The target is UPF0235 protein A2987_01395, possibly represented here by a single domain. The site spans helical, strand and loop residues, and the binder is an antibody Fv.

Target sequence: MKIFVKVKPNSKEERLEKMDENNYSVWVKEKPREGRANLAAIKILAEHFGVSKSNVILLKGRTSKQKIFEIDKGIS

Starting binder: VH: EVQLVESGGGLVQPGGSLRLSCAASGFTVKSYAMHWVRQAPGKGLEWVGAITARIRSTNYADSVKGRFTISADTSKNTAYLQMNSLRAEDTAVYYCARQDMSDKYSYLGYWGQGTLVTVSS VL: DIQMTQSPSSLSASVGDRVTITCRASQVINSWLAWYQQKPGKAPKLLIYAASTLQSGVPSRFSGSGSGTDFTLTISSLQPEDFATYYCQQLYNTPWTFGQGTKVEIK

Predicted starting complex, target first:
């Protein structure tokens, strides 16, 4: 399943908001440095979908606030 | 030792409200997704909803959406189920359960003993 | 929503019998399936997760198999304490639906 996620860095709190079936906003405490904010977003998405972090795959937008993730629930 | 203790069940009239509590010990509610599952007398299990308190995420079954609210108070290590606009079909034993994960798969590893809610005139 | 259909709804069996319970998902759920045992007046207890992985402390006479849409719980030699109702649950997508249950009775 592909989802579109707006990542909001430097937040006071970690938070997830579902806008619709495929659109989410995610707040992370980490600075907008590449890699750190992305890893925090992966953790939040994994918790929301009840999957491991390895099942959350960043497809596009490594340096963009607008990102595309794959939630892959295949056999591990 | 992980324990979950539900409370707050009782008799309520249709249209009424009731709040259930799930007191947790042996782990921190903030660190796990917490689920509510109900079972009508003589019937099977029905998933009601869940909360992931750390990220303020909730999910609900369609049968309760808009009427039930799941919340948590991490300072009391307790999850809650607020039930409004109760109907006869909401009569059930309500269980809380902790979501666990092993080998990258989720499941409901620990359950409370349940609390009975009866919705009747 | 993903519907879970268990078969049979009930069965009667003797101590020592091999018991097989099936669970079918309305769509592919890979191995996102758990089995629970429930005795009267008690909470459900996890037996199997990931379709085939036995939970710690569960007797080895219980086994699970299947992937995709068709799943089986097997009790190789039924014991007196195994008379209970068994539920499957899919954990692929919310709502995390259960099967309707299979009651295993003595006889």
């Amino acid at each position: 399943m592909k989802i579109f996620v707006k990542v909001k860095p430097n937040s006071k709190e970690e938070r997830l908001e579902k806008m619709d079936e495929n659109n989410y906003s995610v707040w992370v405490k980490e600075k907008p440095r590449e890699g750190r904010a992305n890893l925090a977003a992966i953790k939040i998405l994994a918790e929301h979908f009840g999957v491991s972090k390895s099942n959350v795959i960043l497809l596009k937008g490594r340096t963009s606030k607008q990102k595309i993730f794959e939630i892959d629930k295949g056999i591990s | 030792e992980v324990q979950l203790v539900e409370s707050g069940g009782g008799l309520v009239q249709p249209g009424g409200s009731l709040r259930l509590s799930c007191a947790a010990s042996g782990f921190t509610v903030k660190s796990y997704a917490m689920h509510w599952v109900r079972q009508a007398p003589g019937k099977g299990l029905e998933w009601v909803g869940a909360i992931t308190a750390r990220i303020r995420s909730t999910n609900y079954a369609d049968s309760v959406k808009g009427r039930f609210t799941i919340s948590a108070d991490t300072s009391k290590n307790t999850a809650y189920l607020q039930m409004n606009s109760l109907r006869a079909e909401d009569t059930a034993v309500y269980y809380c359960a902790r979501q666990d994960m092993s080998d990258k798969y989720s499941y409901l590893g620990y359950w409370g003993q349940g609390t009975l809610v009866t919705v009747s005139s | 929503d993903i519907q879970m259909t268990q078969s049979p709804s009930s069965l009667s069996a003797s101590v020592g019998d091999r018991v097989t319970i099936t669970c079918r998902a309305s769509q592919v759920i890979n191995s996102w399936l758990a089995w629970y045992q429930q005795k009267p007046g008690k909470a459900p207890k996890l037996l199997i997760y990931a379709a085939s992985t036995l939970q710690s402390g569960v007797p080895s006479r219980f086994s699970g198999s299947g992937s995709g849409t068709d799943f089986t719980l097997t009790i190789s030699s039924l014991q007196p304490e195994d008379f209970a109702t068994y539920y499957c649950q899919q954990l692929y997508n919310t709502p995390w639906t259960f099967g309707q249950g299979t009651k295993v009775e003595i006889k």

Numbering is sequential along each chain. Binder residues are marked heavy or light, and all others belong to the target. The site comprises E13–L16, K43, I44, E47, H48, G50–S52, S54, N55 and K73–I75. All structures and effects on binding are computed, not measured in a laboratory. Each step makes substitutions in the best design so far, the incumbent.

## Step 1: heavy M101L

Heavy M101L is predicted to make the binder superior to the starting design. In CDR-H3, methionine lies against V51 and S52, whereas leucine keeps only V51. Its branched, less flexible side chain may suit that hydrophobic neighbour. Light N30 also gains a hydrogen bond to the G74 backbone and contact with I75. The substitution is carried forward.

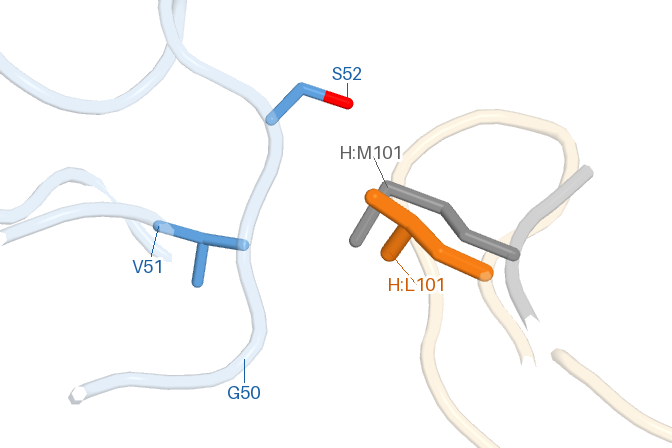
Heavy M101L near G50, V51 and S52, with the old side chain gray, the new one orange and target residues blue. In every panel, a dashed line is a polar contact in that particular model; the description keeps to bonds found in a majority of the models.

## Step 2: light V28H + Y92A

With light V28H + Y92A, predicted binding appears enhanced. Light 92 in CDR-L3 gives up its ring's contact with K73 but keeps its backbone hydrogen bond, and the light L91 backbone now also bonds to K73. Light 28 in CDR-L1 goes from grazing S76 to grazing G74 and I75, while light N30 loses I75. Neither substitution can be credited alone, and both are retained.

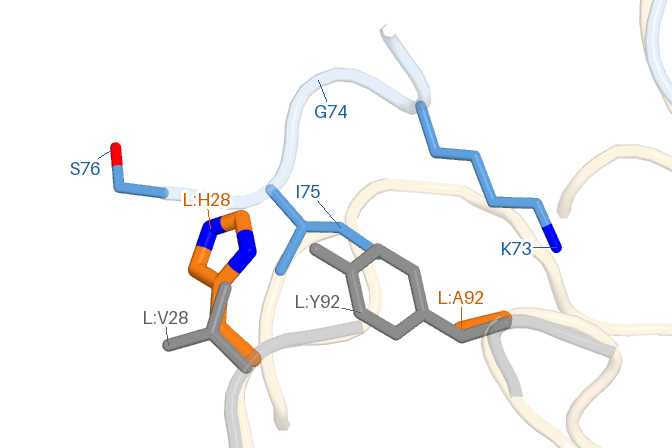
Light V28H + Y92A beside K73, G74, I75 and S76.

## Step 3: heavy T52I + Y107F

After heavy T52I + Y107F, the modelled binder holds the target more tightly than the incumbent does. In CDR-H2, threonine only brushes E47, whereas isoleucine rests against H48, plausibly burying more nonpolar surface. Heavy 107 has no steady contact as either residue, although its contribution cannot be separated. The pair joins the incumbent.

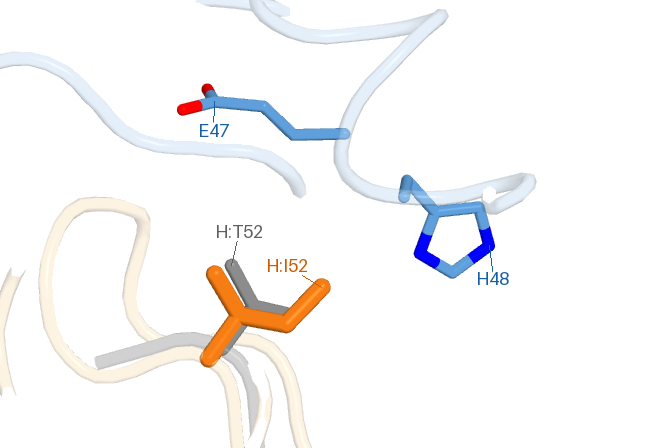
Heavy T52I beside E47 and H48.

## Step 4: heavy I55G

Heavy I55G sharply lowers predicted affinity and is discarded. This CDR-H2 isoleucine sits against I44 and H48 and forms a backbone-to-backbone hydrogen bond with L16. The variant cannot be placed reliably on the target. Glycine probably removes a hydrophobic anchor and loosens the backbone that pairs with the strand.

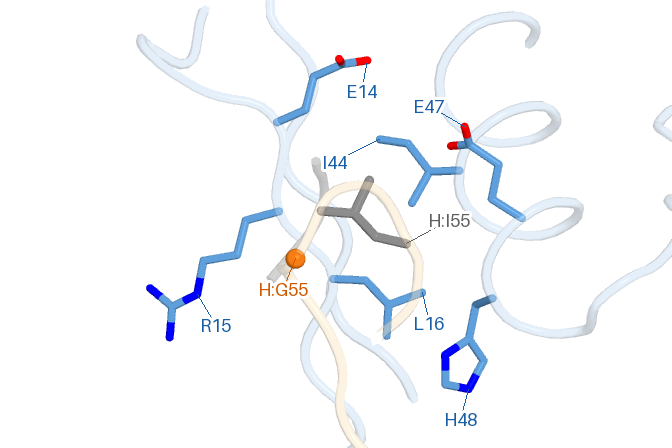
Heavy I55G laid onto the earlier pose, near L16, I44 and H48.

## Step 5: heavy A53P + N59R

The heavy A53P + N59R variant is computed to bind far more weakly than the incumbent, which stands. Neither original CDR-H2 residue touches the target steadily. Arginine now reaches H48, while proline makes no lasting contact. The contacts do not explain the loss, though proline might strain the loop.

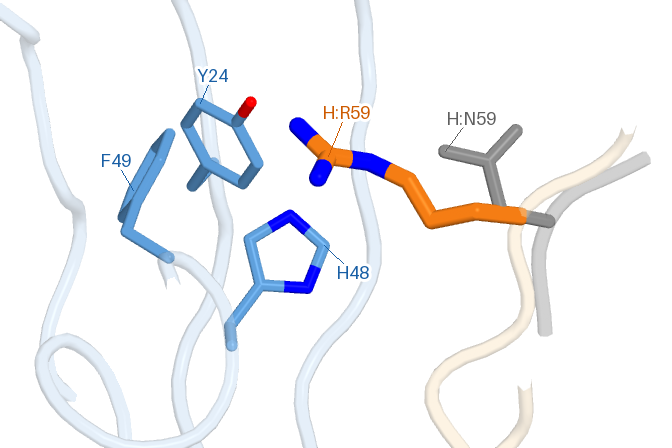
Heavy N59R near Y24, H48 and F49.

## Step 6: heavy L101Y + light A92F

Heavy L101Y + light A92F is expected to make the binder far inferior, and is dropped. Tyrosine loses leucine's contact with V51, while phenylalanine keeps the backbone bond to K73 and leans on that residue. Heavy I52 and I55 lose H48, and heavy R56 meets the like-charged R15. The added bulk may unseat the interface.

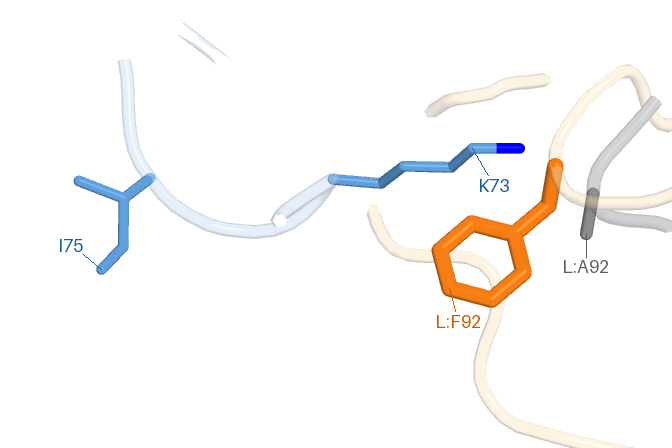
Light A92F beside K73 and I75.

## Step 7: heavy Q99T + K104N

With heavy Q99T + K104N, predicted binding is greatly diminished, so the incumbent stays. In CDR-H3, glutamine skims G50 and lysine lies along S52, but neither shorter replacement keeps a steady contact. The pose shifts: heavy I52 and I55 leave H48, heavy L101 leaves V51, and heavy R56 approaches R15. Lost reach may be responsible.

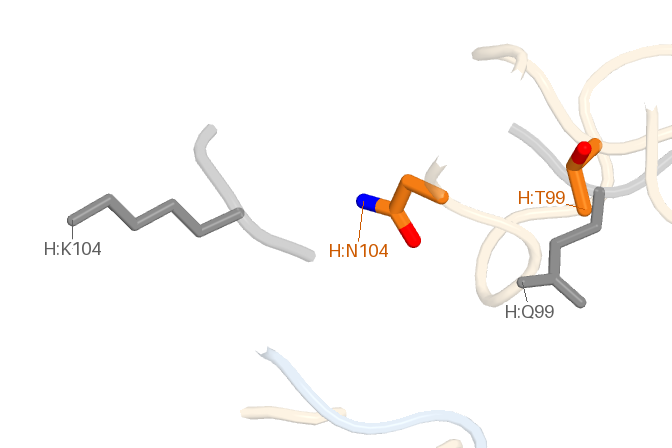
Heavy Q99T + K104N, with the old binder laid onto the new pose and no target residue close enough to draw.

## Step 8: heavy V29I + N59R

After heavy V29I + N59R, the modelled hold is far looser, and the pair is set aside. Neither heavy V29 in CDR-H1 nor heavy N59 has a steady contact to lose, yet the variant finds no dependable pose. Heavy N59R is shared with step 5, which makes it suspect, but it is never tested alone.

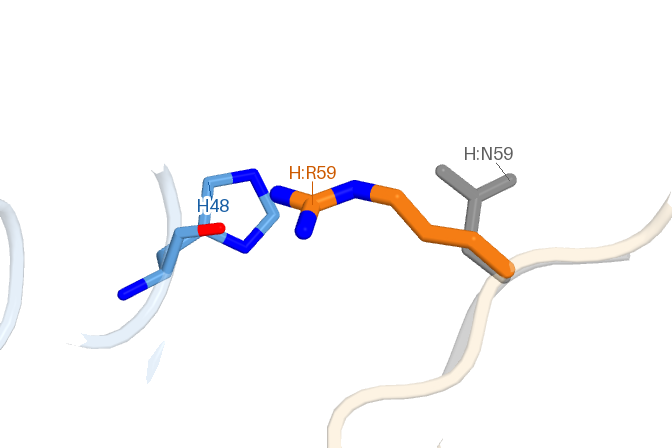
Heavy N59R laid onto the earlier pose, near H48.

## Step 9: heavy R54L + I55L

Heavy R54L + I55L cuts predicted affinity steeply and is not kept. The CDR-H2 arginine forms salt bridges with E14 and E47, despite the nearby positive K43. Leucine cannot replace that charge, and at heavy 55 its different branching may fit I44 and H48 less well. The variant's placement is too uncertain to assign contacts.

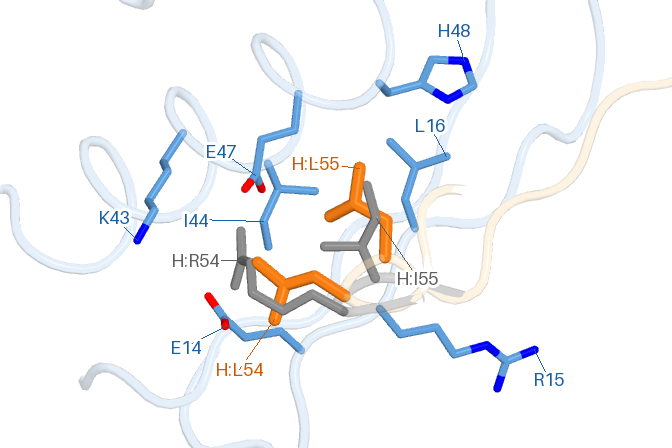
Heavy R54L + I55L laid onto the earlier pose, near E14, L16, I44, E47 and H48.

## Step 10: heavy R54F + light L91I

Against the incumbent, the heavy R54F + light L91I variant is computed to bind much more weakly and is rejected. No trustworthy pose emerges. Light L91 touches K73 only marginally in the incumbent, so the likelier cause is an uncharged ring replacing the arginine that pairs with E14 and E47.

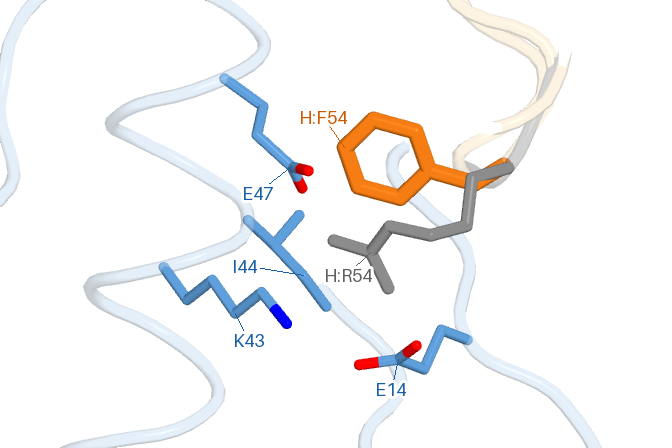
Heavy R54F laid onto the earlier pose, near E14, K43, I44 and E47.

## Step 11: heavy R56K + S106G

Heavy R56K + S106G is predicted to leave the binder far inferior, and the incumbent remains. Lysine keeps the CDR-H2 charge but trades the E13 salt bridge for contact with R15. Glycine in CDR-H3 lacks serine's hydroxyl and loses the hydrogen bond to the G50 backbone. Heavy I52 and I55 also release H48, and heavy L101 releases V51. Positive charge alone may not suffice at heavy 56.

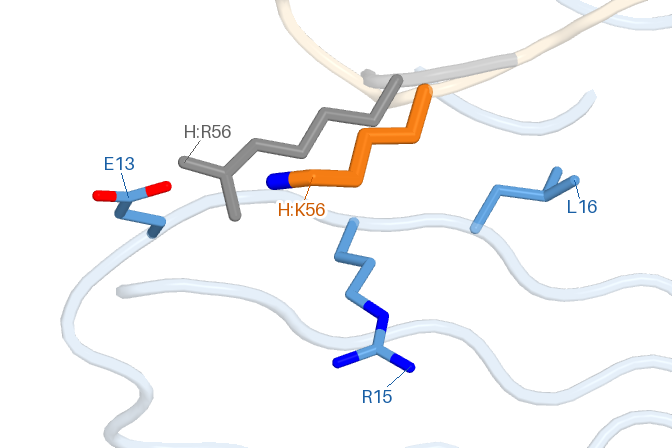
Heavy R56K near E13, R15 and L16.

## Step 12: heavy R56E + S106Q

With heavy R56E + S106Q, modelled binding appears much diminished, and neither substitution is adopted. The variant has no reliable placement. Glutamate would be expected to repel E13, arginine's former partner, and glutamine may be too long to reproduce serine's bond to G50.

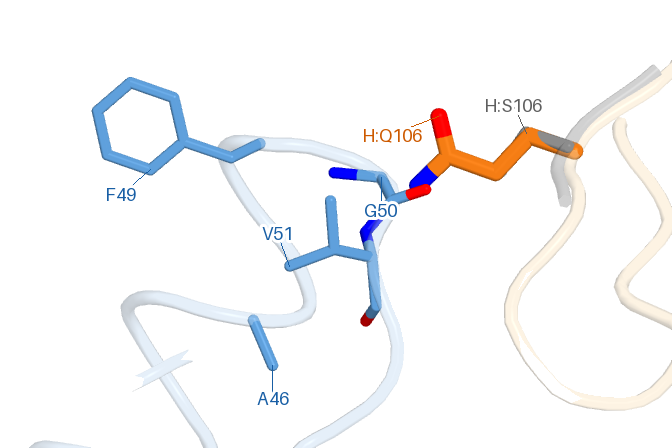
Heavy S106Q laid onto the earlier pose, near A46, F49, G50 and V51.

## Step 13: light W32Y

After light W32Y, the binder is predicted to hold on far more loosely, so tryptophan stays. This CDR-L1 residue covers V51 and K73 and hydrogen-bonds to the K73 backbone, whereas tyrosine merely grazes S52. In the shifted pose, heavy R56 exchanges E13 for R15, and heavy I52 and I55 lose H48, against which heavy S57 now rests. The indole's breadth and NH donor both seem to matter.

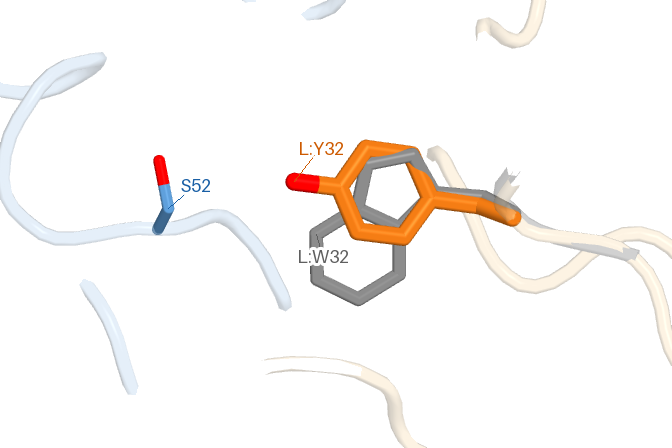
Light W32Y near S52, with the old binder laid onto the new pose.

## Step 14: heavy S57K

Heavy S57K greatly reduces computed affinity and is not retained. This CDR-H2 serine hydrogen-bonds to H48, and with lysine no convincing pose is found. A long, charged side chain probably cannot fit where a small hydroxyl does.

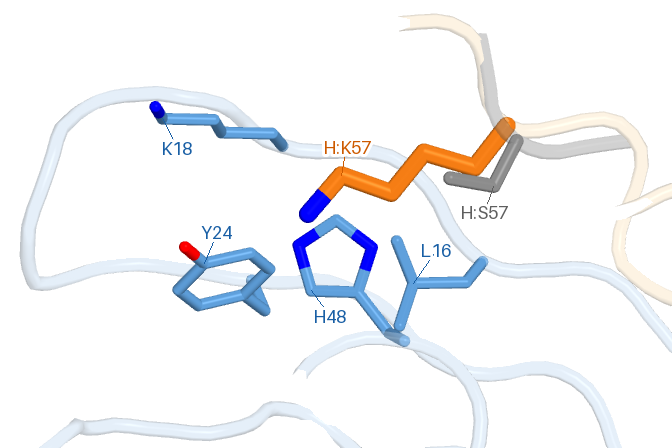
Heavy S57K laid onto the earlier pose, near L16, K18, Y24 and H48.

## Step 15: heavy L101Y + light A92S

The heavy L101Y + light A92S variant is expected to bind far more weakly than the incumbent, which is kept. Tyrosine again loses V51, and serine lacks alanine's backbone bond to K73, only skimming G50, V51 and G74. The pose moves: heavy S106 loses its G50 bond, heavy I52 and I55 leave H48, and heavy R56 nears R15. A similar loss in step 6, with a large residue at light 92, points toward the shared tyrosine without isolating it.

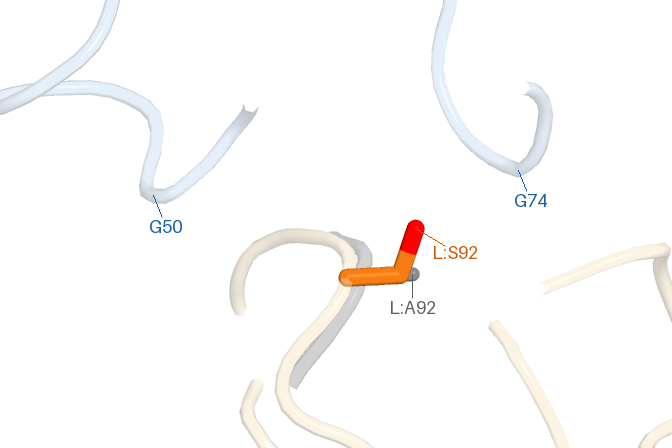
Light A92S near G50 and G74, with the old binder laid onto the new pose.

## Step 16: heavy R54M

Heavy R54M is predicted to make the binder far inferior and is discarded. Methionine is long and flexible like arginine but cannot form salt bridges with E14 and E47, and the pose becomes indeterminate. This single substitution suggests that lost charge would also suffice to explain steps 9 and 10.

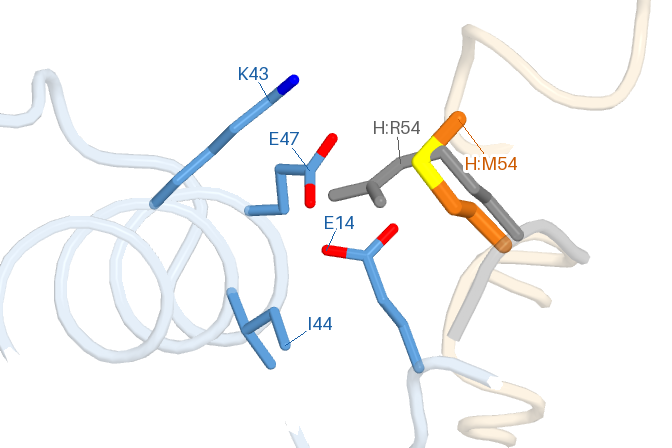
Heavy R54M laid onto the earlier pose, near E14, K43, I44 and E47.

## Final design and target preferences

The best design is that of step 3, carrying heavy T52I + M101L + Y107F and light V28H + Y92A. It is predicted to bind far better than the start, with moderate confidence in the interface.

Final binder: VH: EVQLVESGGGLVQPGGSLRLSCAASGFTVKSYAMHWVRQAPGKGLEWVGAIIARIRSTNYADSVKGRFTISADTSKNTAYLQMNSLRAEDTAVYYCARQDLSDKYSFLGYWGQGTLVTVSS VL: DIQMTQSPSSLSASVGDRVTITCRASQHINSWLAWYQQKPGKAPKLLIYAASTLQSGVPSRFSGSGSGTDFTLTISSLQPEDFATYYCQQLANTPWTFGQGTKVEIK

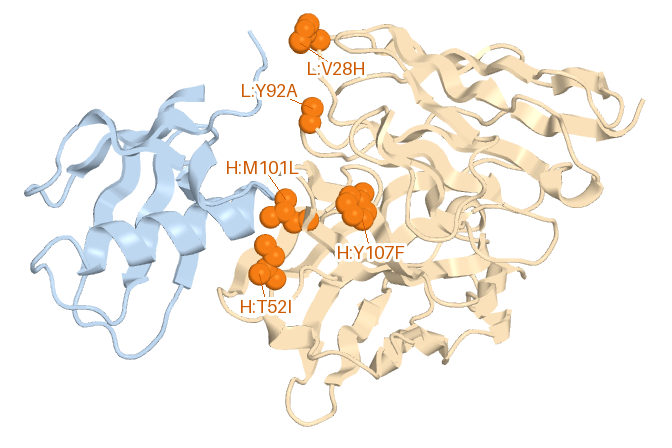
The final complex, with the target pale blue, the binder pale orange and side chains differing from the start as orange spheres.

The predictions favor a CDR-H2 with arginine at heavy 54 for E14 and E47, isoleucine at heavy 55 for I44 and H48, backbone pairing with L16, and a small hydroxyl at heavy 57 for H48. Around V51, they favor leucine at heavy 101 and tryptophan at light 32, which also engages K73.

Evidence from paired substitutions less firmly supports heavy I52 against H48, heavy R56 for E13, heavy K104 along S52 and heavy S106 for the G50 backbone. At light 92, alanine suffices to keep the backbone bond to K73.

The predictions disfavor neutral hydrophobes at heavy 54, glycine at heavy 55, lysine at heavy 57 and tyrosine at light 32, and probably tyrosine at heavy 101 and arginine at heavy 59. Loss of hydrophobic contact with H48, together with heavy 56 drifting toward R15, is a recurring sign of weaker predicted binding.